# Shaping a nanobody against a URI-domain protein

The target is a putative endonuclease containing a URI domain, and the sequence shown may be just one domain of it. Its site combines strand residues with nearby helices and loops, offering hydrophobic side chains, charges and exposed backbone.

Target sequence: MYTVYAIKSTVANRIYVGFTSDLKRRMREHNSGKTKSTKGFMPWKLIFTEEVEPRVLARIREKYWKSGIGKKKLKSLISDL

Starting nanobody: QVQLQESGGGLVQPGGSLRLSCAASGLISSIIRMSWYRQAPGKERELVATTYARGDITQYADSVKGRFTISRDNAKNTVSLQMNSLKPEDTAVYYCNLIANRGTDIDQYWGQGTQVTVSS

Predicted structure:
């Protein structure tokens, strides 16, 4: 089981999208500085998950959520008053 | 501790309807999503529907699109699943699932399940 996920930086207006077979471990990696692309904007909070099988389809869904259309939808999850 | 309580399961004839409900209680810091899963005898648990705490994103398994509707009451931390045009293949134990942020970590919670049986 793969999880396509989105995380939002708590210190900048940035969304990162990835996929993983172990969401909890991956979140800890992002928030402990072990991921080069995300360490500069820690801490991160999870805002979205999508469970996908098989891995090939998970990569396709990851590309969708990284796209302009996908990120527009993700921003609705972090919109506030 | 967070507790999830499902209700609304039962026996129904094909073509009938049921409404499942799941209430979340306990100390819940930040809910990301609430979902329904189901598991039929001899099959793996599968995602049925998901809704998110903020925004208007919902997701459905292809097998239930157009028949099932997930909805959420954020004030009560309750998620519901309206199931219409039920078929024998919808027979399963239905589980409520919740994912929340806990500081920089995440927690996942499962309900005990509610039986839905579609039989003539």
């Amino acid at each position: 089981m793969y999880t396509v996920y989105a995380i939002k930086s708590t210190v900048a207006n940035r969304i990162y999208v990835g996929f993983t077979s172990d969401l909890k471990r991956r979140m800890r990696e992002h928030n402990s500085g072990k991921t080069k692309s995300t360490k500069g904007f820690m801490p991160w909070k999870l805002i979205f998950t999508e469970e996908v099988e098989p891995r090939v389809l998970a990569r396709i869904r990851e590309k969708y959520w990284k796209s302009g259309i996908g990120k527009k939808k993700l921003k609705s999850l972090i919109s506030d008053l | 501790q967070v507790q999830l309580q499902e209700s609304g399961g039962g026996l129904v004839q094909p073509g009938g309807s049921l409404r499942l409900s799941c209430a979340a209680s306990g100390l819940i810091s930040s809910i990301i999503r609430m979902s329904w899963y189901r598991q039929a005898p001899g099959k793996e648990r599968e995602l049925v529907a998901t809704t998110y705490a903020r925004g208007d994103i919902t997701q459905y398994a292809d097998s239930v699109k157009g028949r099932f509707t997930i909805s959420r009451d954020n004030a009560k931390n309750t998620v519901s699943l309206q199931m219409n045009s039920l078929k024998p293949e919808d027979t399963a134990v239905y589980y409520c699932n919740l994912i929340a942020n806990r500081g920089t970590d995440i927690d996942q919670y499962w309900g005990q399940g509610t039986q839905v049986t579609v039989s003539s």

Every structure and binding outcome here is a computed prediction, with no measurement behind it. Numbering runs sequentially along each chain, without an antibody scheme. Each trial edits the nanobody and is compared with the template, the best design so far.

## The target's strand and its flanks

Binder Tyr52, in CDR2, rests against target Phe48 and Leu77 and hydrogen-bonds to the Thr49 backbone. Asn101, in CDR3, bonds to the backbone of target Leu46. Does Y52I+N101D raise, lower or preserve predicted affinity? It lowers it sharply, and no reliable pose emerges. Both backbone bonds may be at stake, but the paired edits share the blame.

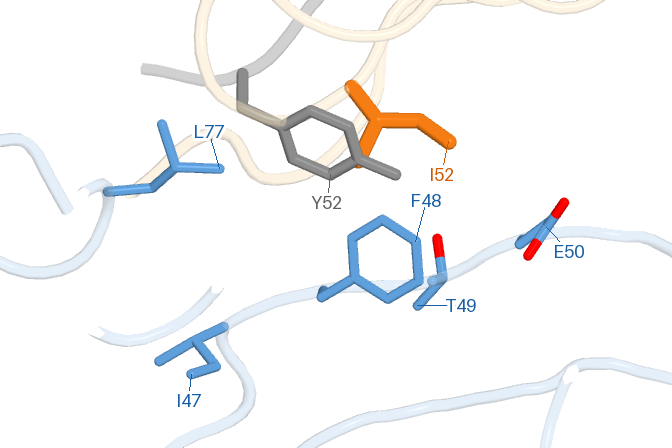
Y52I beside target Phe48, Thr49 and Leu77, with the old side chain gray, the new one orange and target residues blue. Each close-up shows one of several predicted models, with close polar atoms joined by dashes; the text goes by what most predictions agree on, which may be fewer bonds.

Arg33, in CDR1, hydrogen-bonds to target Thr49 and forms a salt bridge with Glu51, while CDR3's Ile99 grazes target Leu46 and Thr49. How does R33S+I99Y look? Unremarkable, with predicted binding about unchanged, so the template stays. Ser33 makes no lasting contact and Tyr99 meets target Leu23, so a gain may offset a loss.

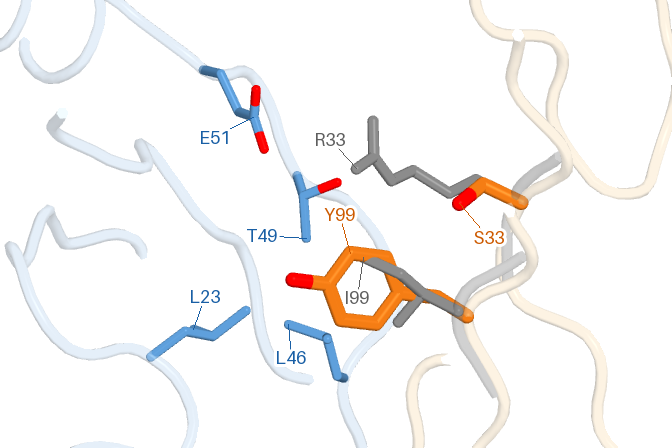
R33S+I99Y with target Leu23, Leu46, Thr49 and Glu51.

In CDR2, Gly55 brushes target Ser76 and Leu77, and Gln59 touches target Phe48 and hydrogen-bonds to Glu50. Is it true that G55M+Q59K binds about as well as the template? No, it is predicted to bind worse, with no dependable pose. Either added bulk at 55 or the loss of glutamine could be responsible.

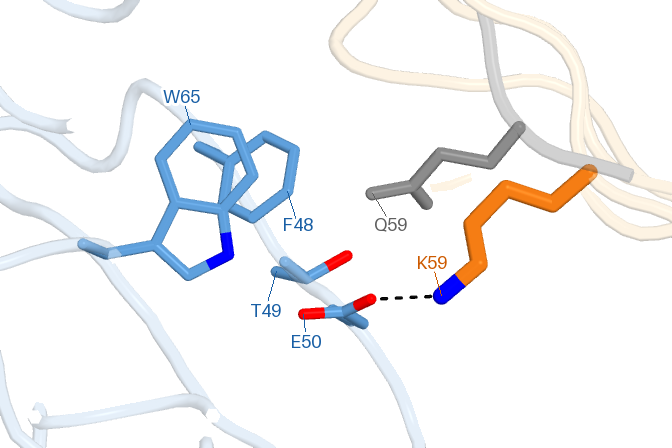
Q59K with target Phe48, Thr49, Glu50 and Trp65.

Arg33 still holds target Thr49 and Glu51, whereas CDR3's Gln108 has no regular partner. What is the likely effect of R33K+Q108E? A predicted gain, and this becomes the template. Lys33 gives up the salt bridge but bonds to both the side chain and backbone of target Thr49, perhaps suiting the strand better. Glu108 makes no steady contact, though its charge could contribute.

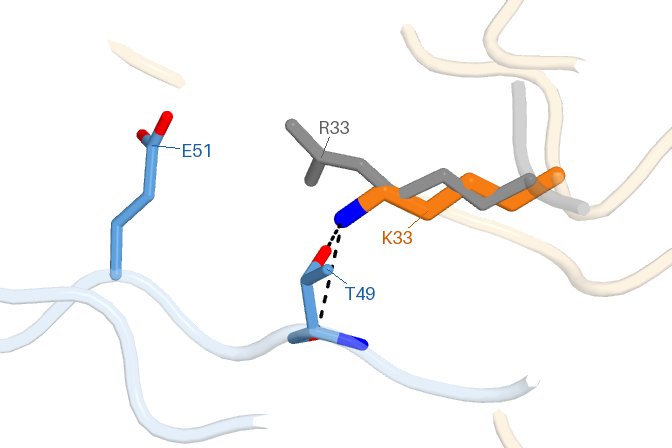
R33K with target Thr49 and Glu51.

## The hydrophobic patch and the backbone contacts

CDR2's Ile57 lies against target Phe48, Trp65, Lys73 and Leu77, and CDR3's Thr104 against target Asn31. Is I57V+T104I favorable, unfavorable or neutral? Unfavorable for predicted affinity. Ile104 still touches Asn31, but Val57 reaches only Leu77. Valine may be too short for this patch, although its effect is not isolated.

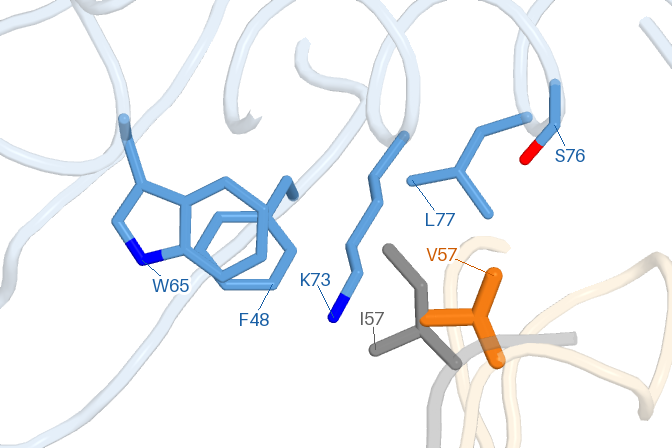
I57V with target Phe48, Trp65, Lys73, Ser76 and Leu77.

Tyr52 spans target Phe48 and Leu77 while bonding to the Thr49 backbone. How does Y52S look? Very poor: modelled binding deteriorates greatly. Ser52 holds nothing steadily, and neighboring binder residues lose contacts too. Serine keeps a hydroxyl, but probably needs the ring's reach and surface to make use of it.

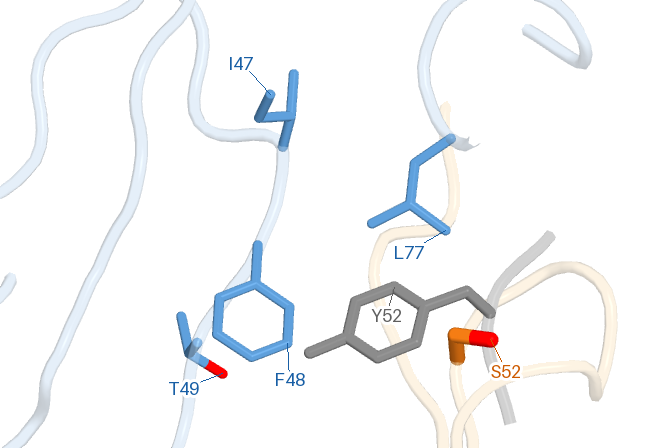
Y52S with target Ile47, Phe48, Thr49 and Leu77.

Asn101 hydrogen-bonds to the backbone of target Leu46. Would N101E bind about as well as the template? No, it is predicted to bind far worse, and the complex has no convincing pose. Glutamate is longer and charged, and lacks the amide's hydrogen-bond donor, any of which could upset this contact.

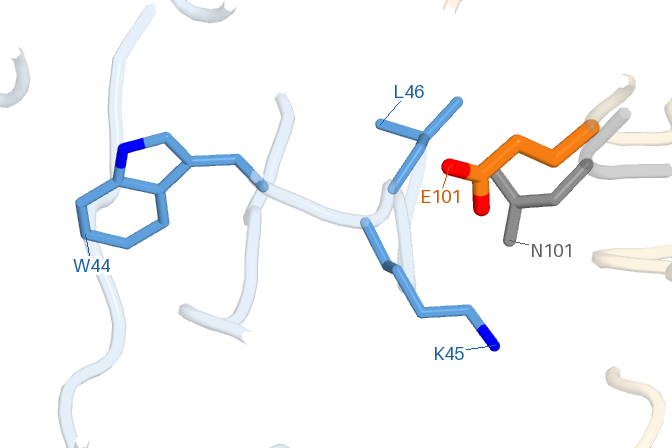
N101E with target Trp44, Lys45 and Leu46.

Ile57 touches target Phe48, Trp65, Lys73 and Leu77. What should we expect of I57L? A gain in computed binding, and the edit is carried forward. Leu57 contacts just Phe48 and Leu77, so the contacts alone do not explain it. Moving the branch one carbon outward may give a more comfortable fit.

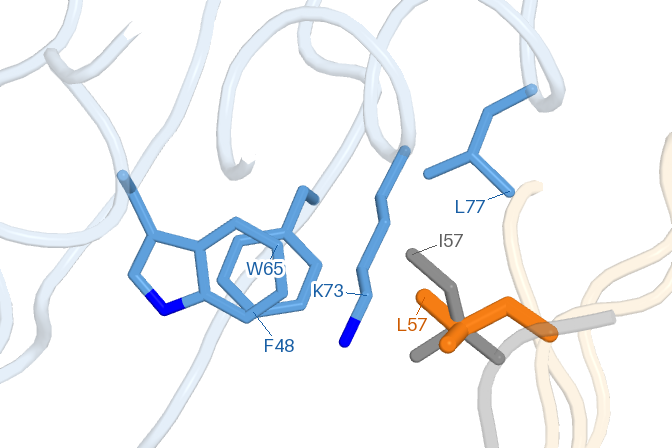
I57L with target Phe48, Trp65, Lys73 and Leu77.

Return to Asn101 and its bond to the target's Leu46 backbone. Does N101R enhance affinity, reduce it or leave it alone? It greatly reduces predicted affinity. Yet Arg101 keeps a backbone bond and also touches target Lys45. With both charges faring badly, this position seems to need a compact, neutral side chain.

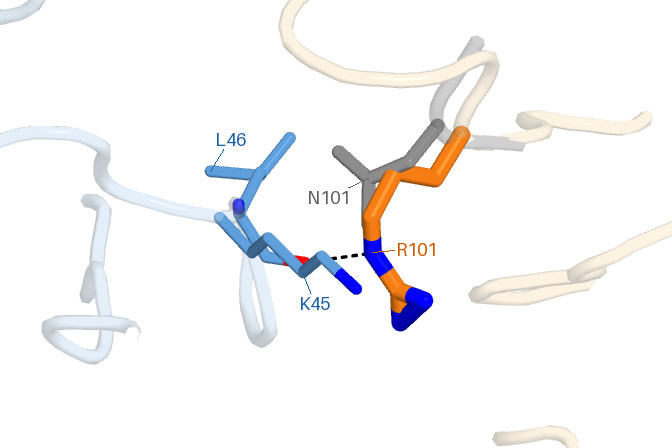
N101R with target Lys45 and Leu46.

Lys33 bonds to the side chain and backbone of target Thr49, and CDR3's Gly103 skims target Lys45. How does K33N+G103D look? Poor, as predicted binding declines. Asn33 keeps only the side-chain bond, and Asp103 remains barely in contact with Lys45. The missing backbone bond is a plausible cause, but either edit could matter.

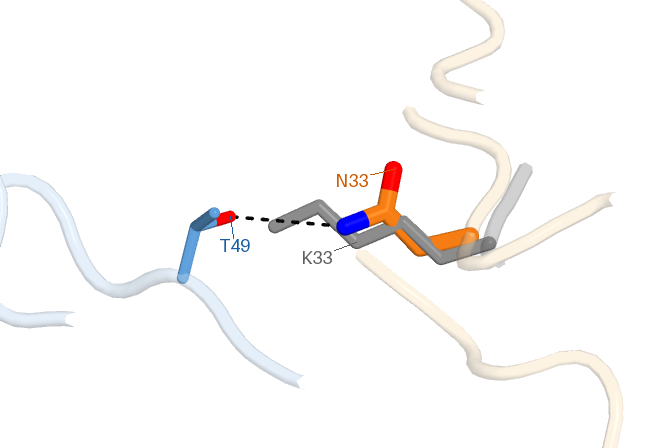
K33N with target Thr49.

Take Lys33 alone, with the same bonds to target Thr49. True or false: K33G binds about as well as the template? False; it is modelled to bind worse. Gly33 has no stable contact, which suggests that lysine contributes here. Serine was tolerated earlier, but it replaced arginine and came with Tyr99.

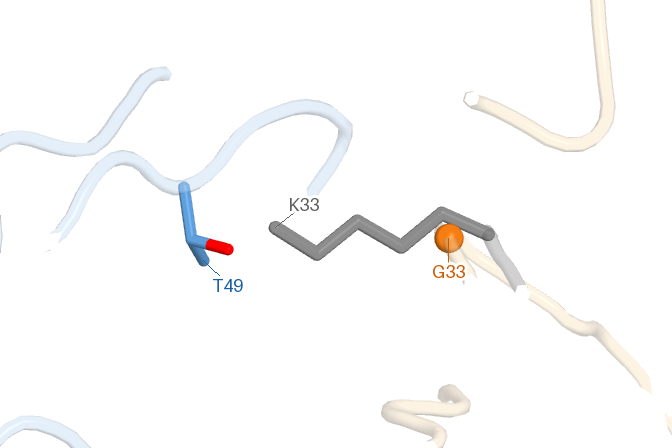
K33G with target Thr49.

Leu57 sits against target Phe48 and Leu77. What is L57F likely to do? It weakens predicted binding. Phe57 adds a contact with target Trp65, but binder Arg54 loses its contact with Leu77. The rigid ring may crowd a space better suited to leucine.

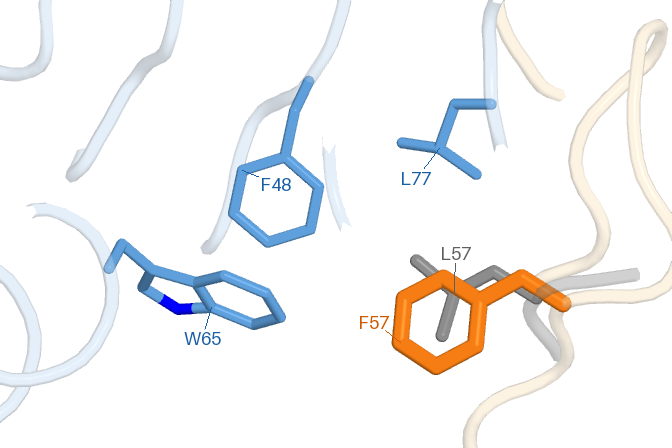
L57F with target Phe48, Trp65 and Leu77.

## The helix beside CDR3 and the central contacts

CDR3's Ile106 nestles against target Leu23, Met27 and Leu46. Is I106V enhancing, reducing or neutral? About neutral for predicted affinity, and the template keeps isoleucine. Val106 touches only Leu46, so isoleucine's contacts with the helix apparently add little.

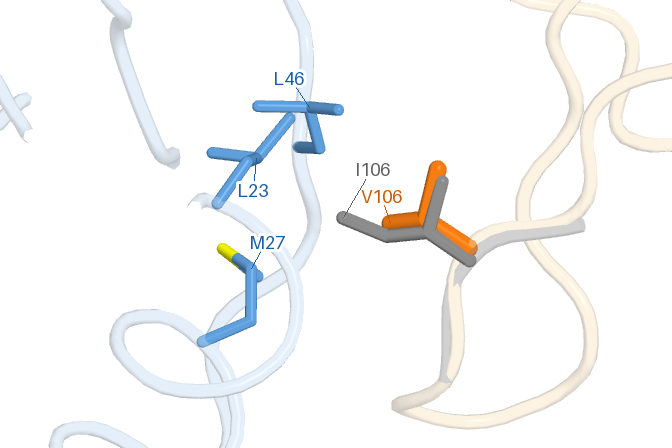
I106V with target Leu23, Met27 and Leu46.

Thr104 touches target Asn31, and Ile106 touches target Leu23, Met27 and Leu46. How does T104I+I106R look? Very poor, with a large predicted loss and no trustworthy pose. Arginine may be ill suited to a hydrophobic surface beside target Lys24. However, T104I also appeared in an earlier weaker pair, so the cause is unresolved.

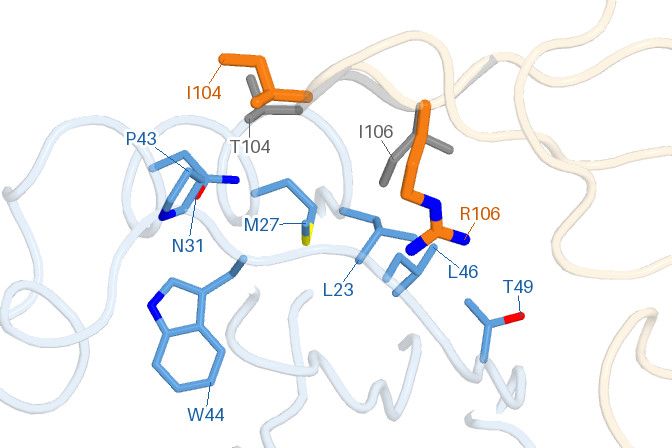
T104I+I106R laid onto the earlier design's pose, with target Leu23, Met27, Asn31, Leu46 and nearby residues.

With Leu57 now in the template, Tyr52 still contacts target Phe48, Leu77 and the Thr49 backbone. Is it true that Y52S leaves binding about equal here? No, it is predicted to bind far worse. Ser52 only grazes Leu77, so leucine at 57 seems unable to make up for the missing ring.

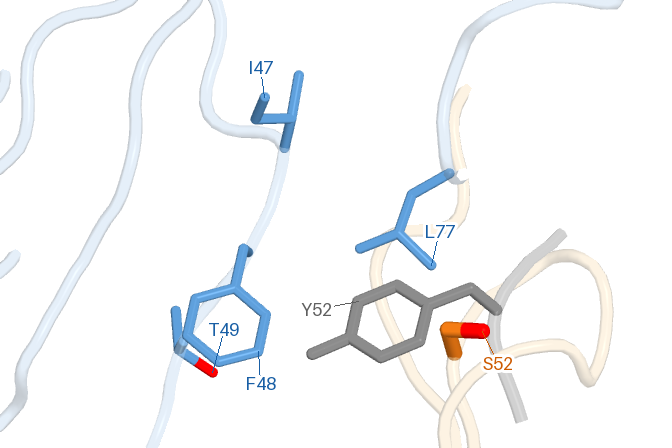
Y52S with target Ile47, Phe48, Thr49 and Leu77.

CDR1's Ile32 lies on target Leu46 and Ile47. What is the likely effect of I32Y? A large loss in expected binding. Tyr32 keeps both contacts and adds target Phe48, while binder Ile106 shifts from target Met27 toward Lys24. The ring may be too bulky to let the loops settle as before.

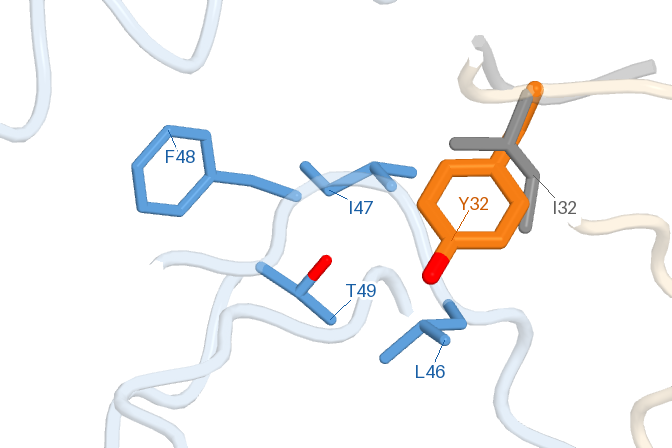
I32Y with target Leu46, Ile47, Phe48 and Thr49.

Gly55 only just reaches target Ser76. Does G55Q raise, lower or preserve affinity? It lowers predicted affinity steeply. Gln55 finds no steady partner, and the contacts offer little explanation. Glycine allows backbone angles that other residues resist, so CDR2 may need it for its shape, which would also fit the earlier methionine variant.

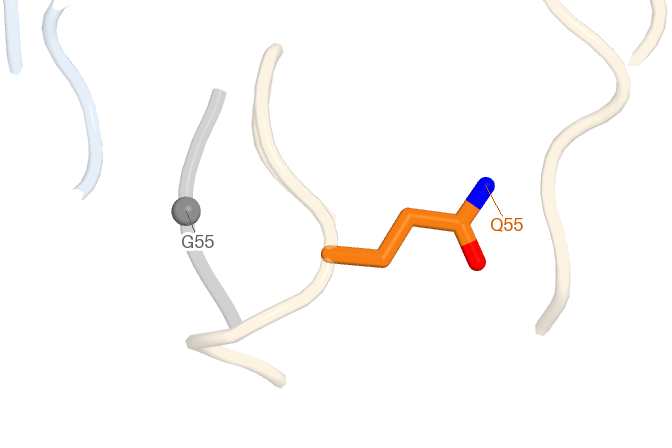
G55Q, with the old binder laid onto the new pose and no target residue close enough to be drawn.

Asn101 still bonds to the backbone of target Leu46. How does N101E look on the template carrying Leu57? Very poor: computed binding falls a long way. Glu101 forms a salt bridge with target Lys45 but loses the backbone bond. The charge pair apparently cannot replace asparagine's fit.

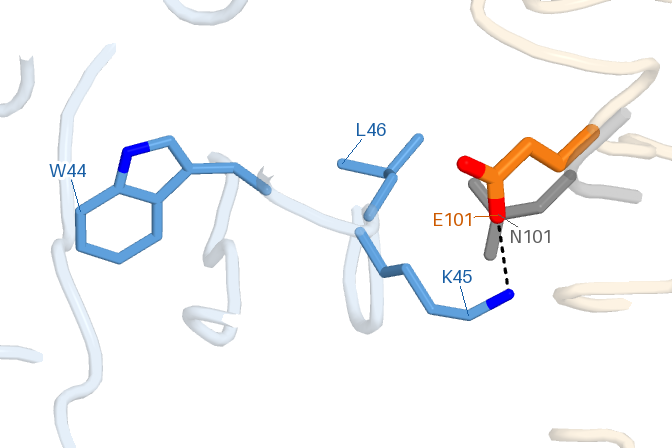
N101E with target Trp44, Lys45 and Leu46.

Ile106 contacts target Leu23, Met27 and Leu46. True or false: I106Y binds about as well as the template? False; it is predicted to bind better, and it is kept. Tyr106 retains those contacts, lies against target Lys24 and hydrogen-bonds to it through its own backbone. Binder Asp105 gains a salt bridge with Lys24, though binder Arg102 also comes near that like charge. The broader ring probably seats CDR3 more fully on the helix.

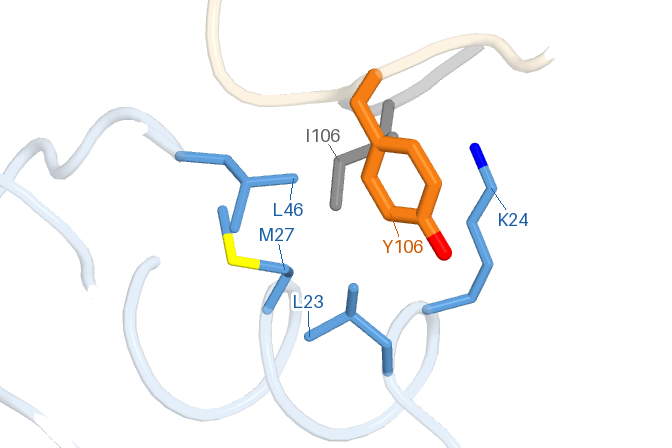
I106Y with target Leu23, Lys24, Met27 and Leu46.

## The whole interface

The best design carries R33K+I57L+I106Y+Q108E. It is predicted to bind far better than the start, and its interface is modelled with confidence.

Final nanobody: QVQLQESGGGLVQPGGSLRLSCAASGLISSIIKMSWYRQAPGKERELVATTYARGDLTQYADSVKGRFTISRDNAKNTVSLQMNSLKPEDTAVYYCNLIANRGTDYDEYWGQGTQVTVSS

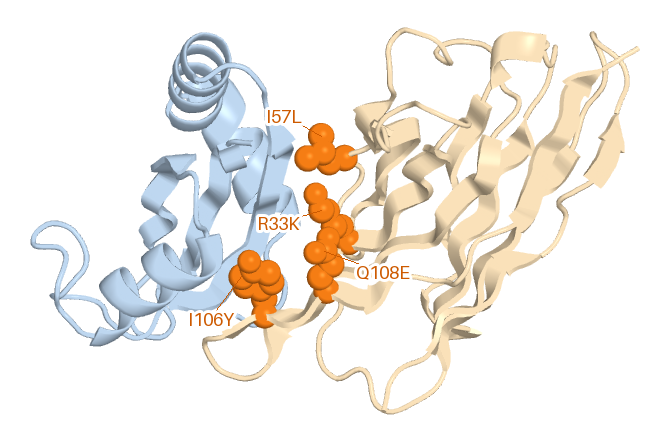
The final complex, with the target pale blue, the binder pale orange and side chains that differ from the start as orange spheres.

What does this target want from a binder? The predictions favor hydrogen bonds along its exposed strand: binder Asn101 to the Leu46 backbone, and Tyr52 and Lys33 to the Thr49 backbone. Around these, they favor hydrophobic side chains matched to the space. That means isoleucine at 32 on target Leu46 and Ile47, tyrosine at 52 and leucine at 57 on target Phe48 and Leu77, and tyrosine at 106 against target Leu23, Lys24 and Met27.

They disfavor charged replacements at 101, serine at 52, rings at 32 or 57, and replacing Gly55 or stripping the side chain from 33. The evidence for Glu108, and against changing Gln59, Gly103 or Thr104, comes only from paired edits. An extra contact or salt bridge does not by itself improve predicted binding; the side chain also has to fit its place.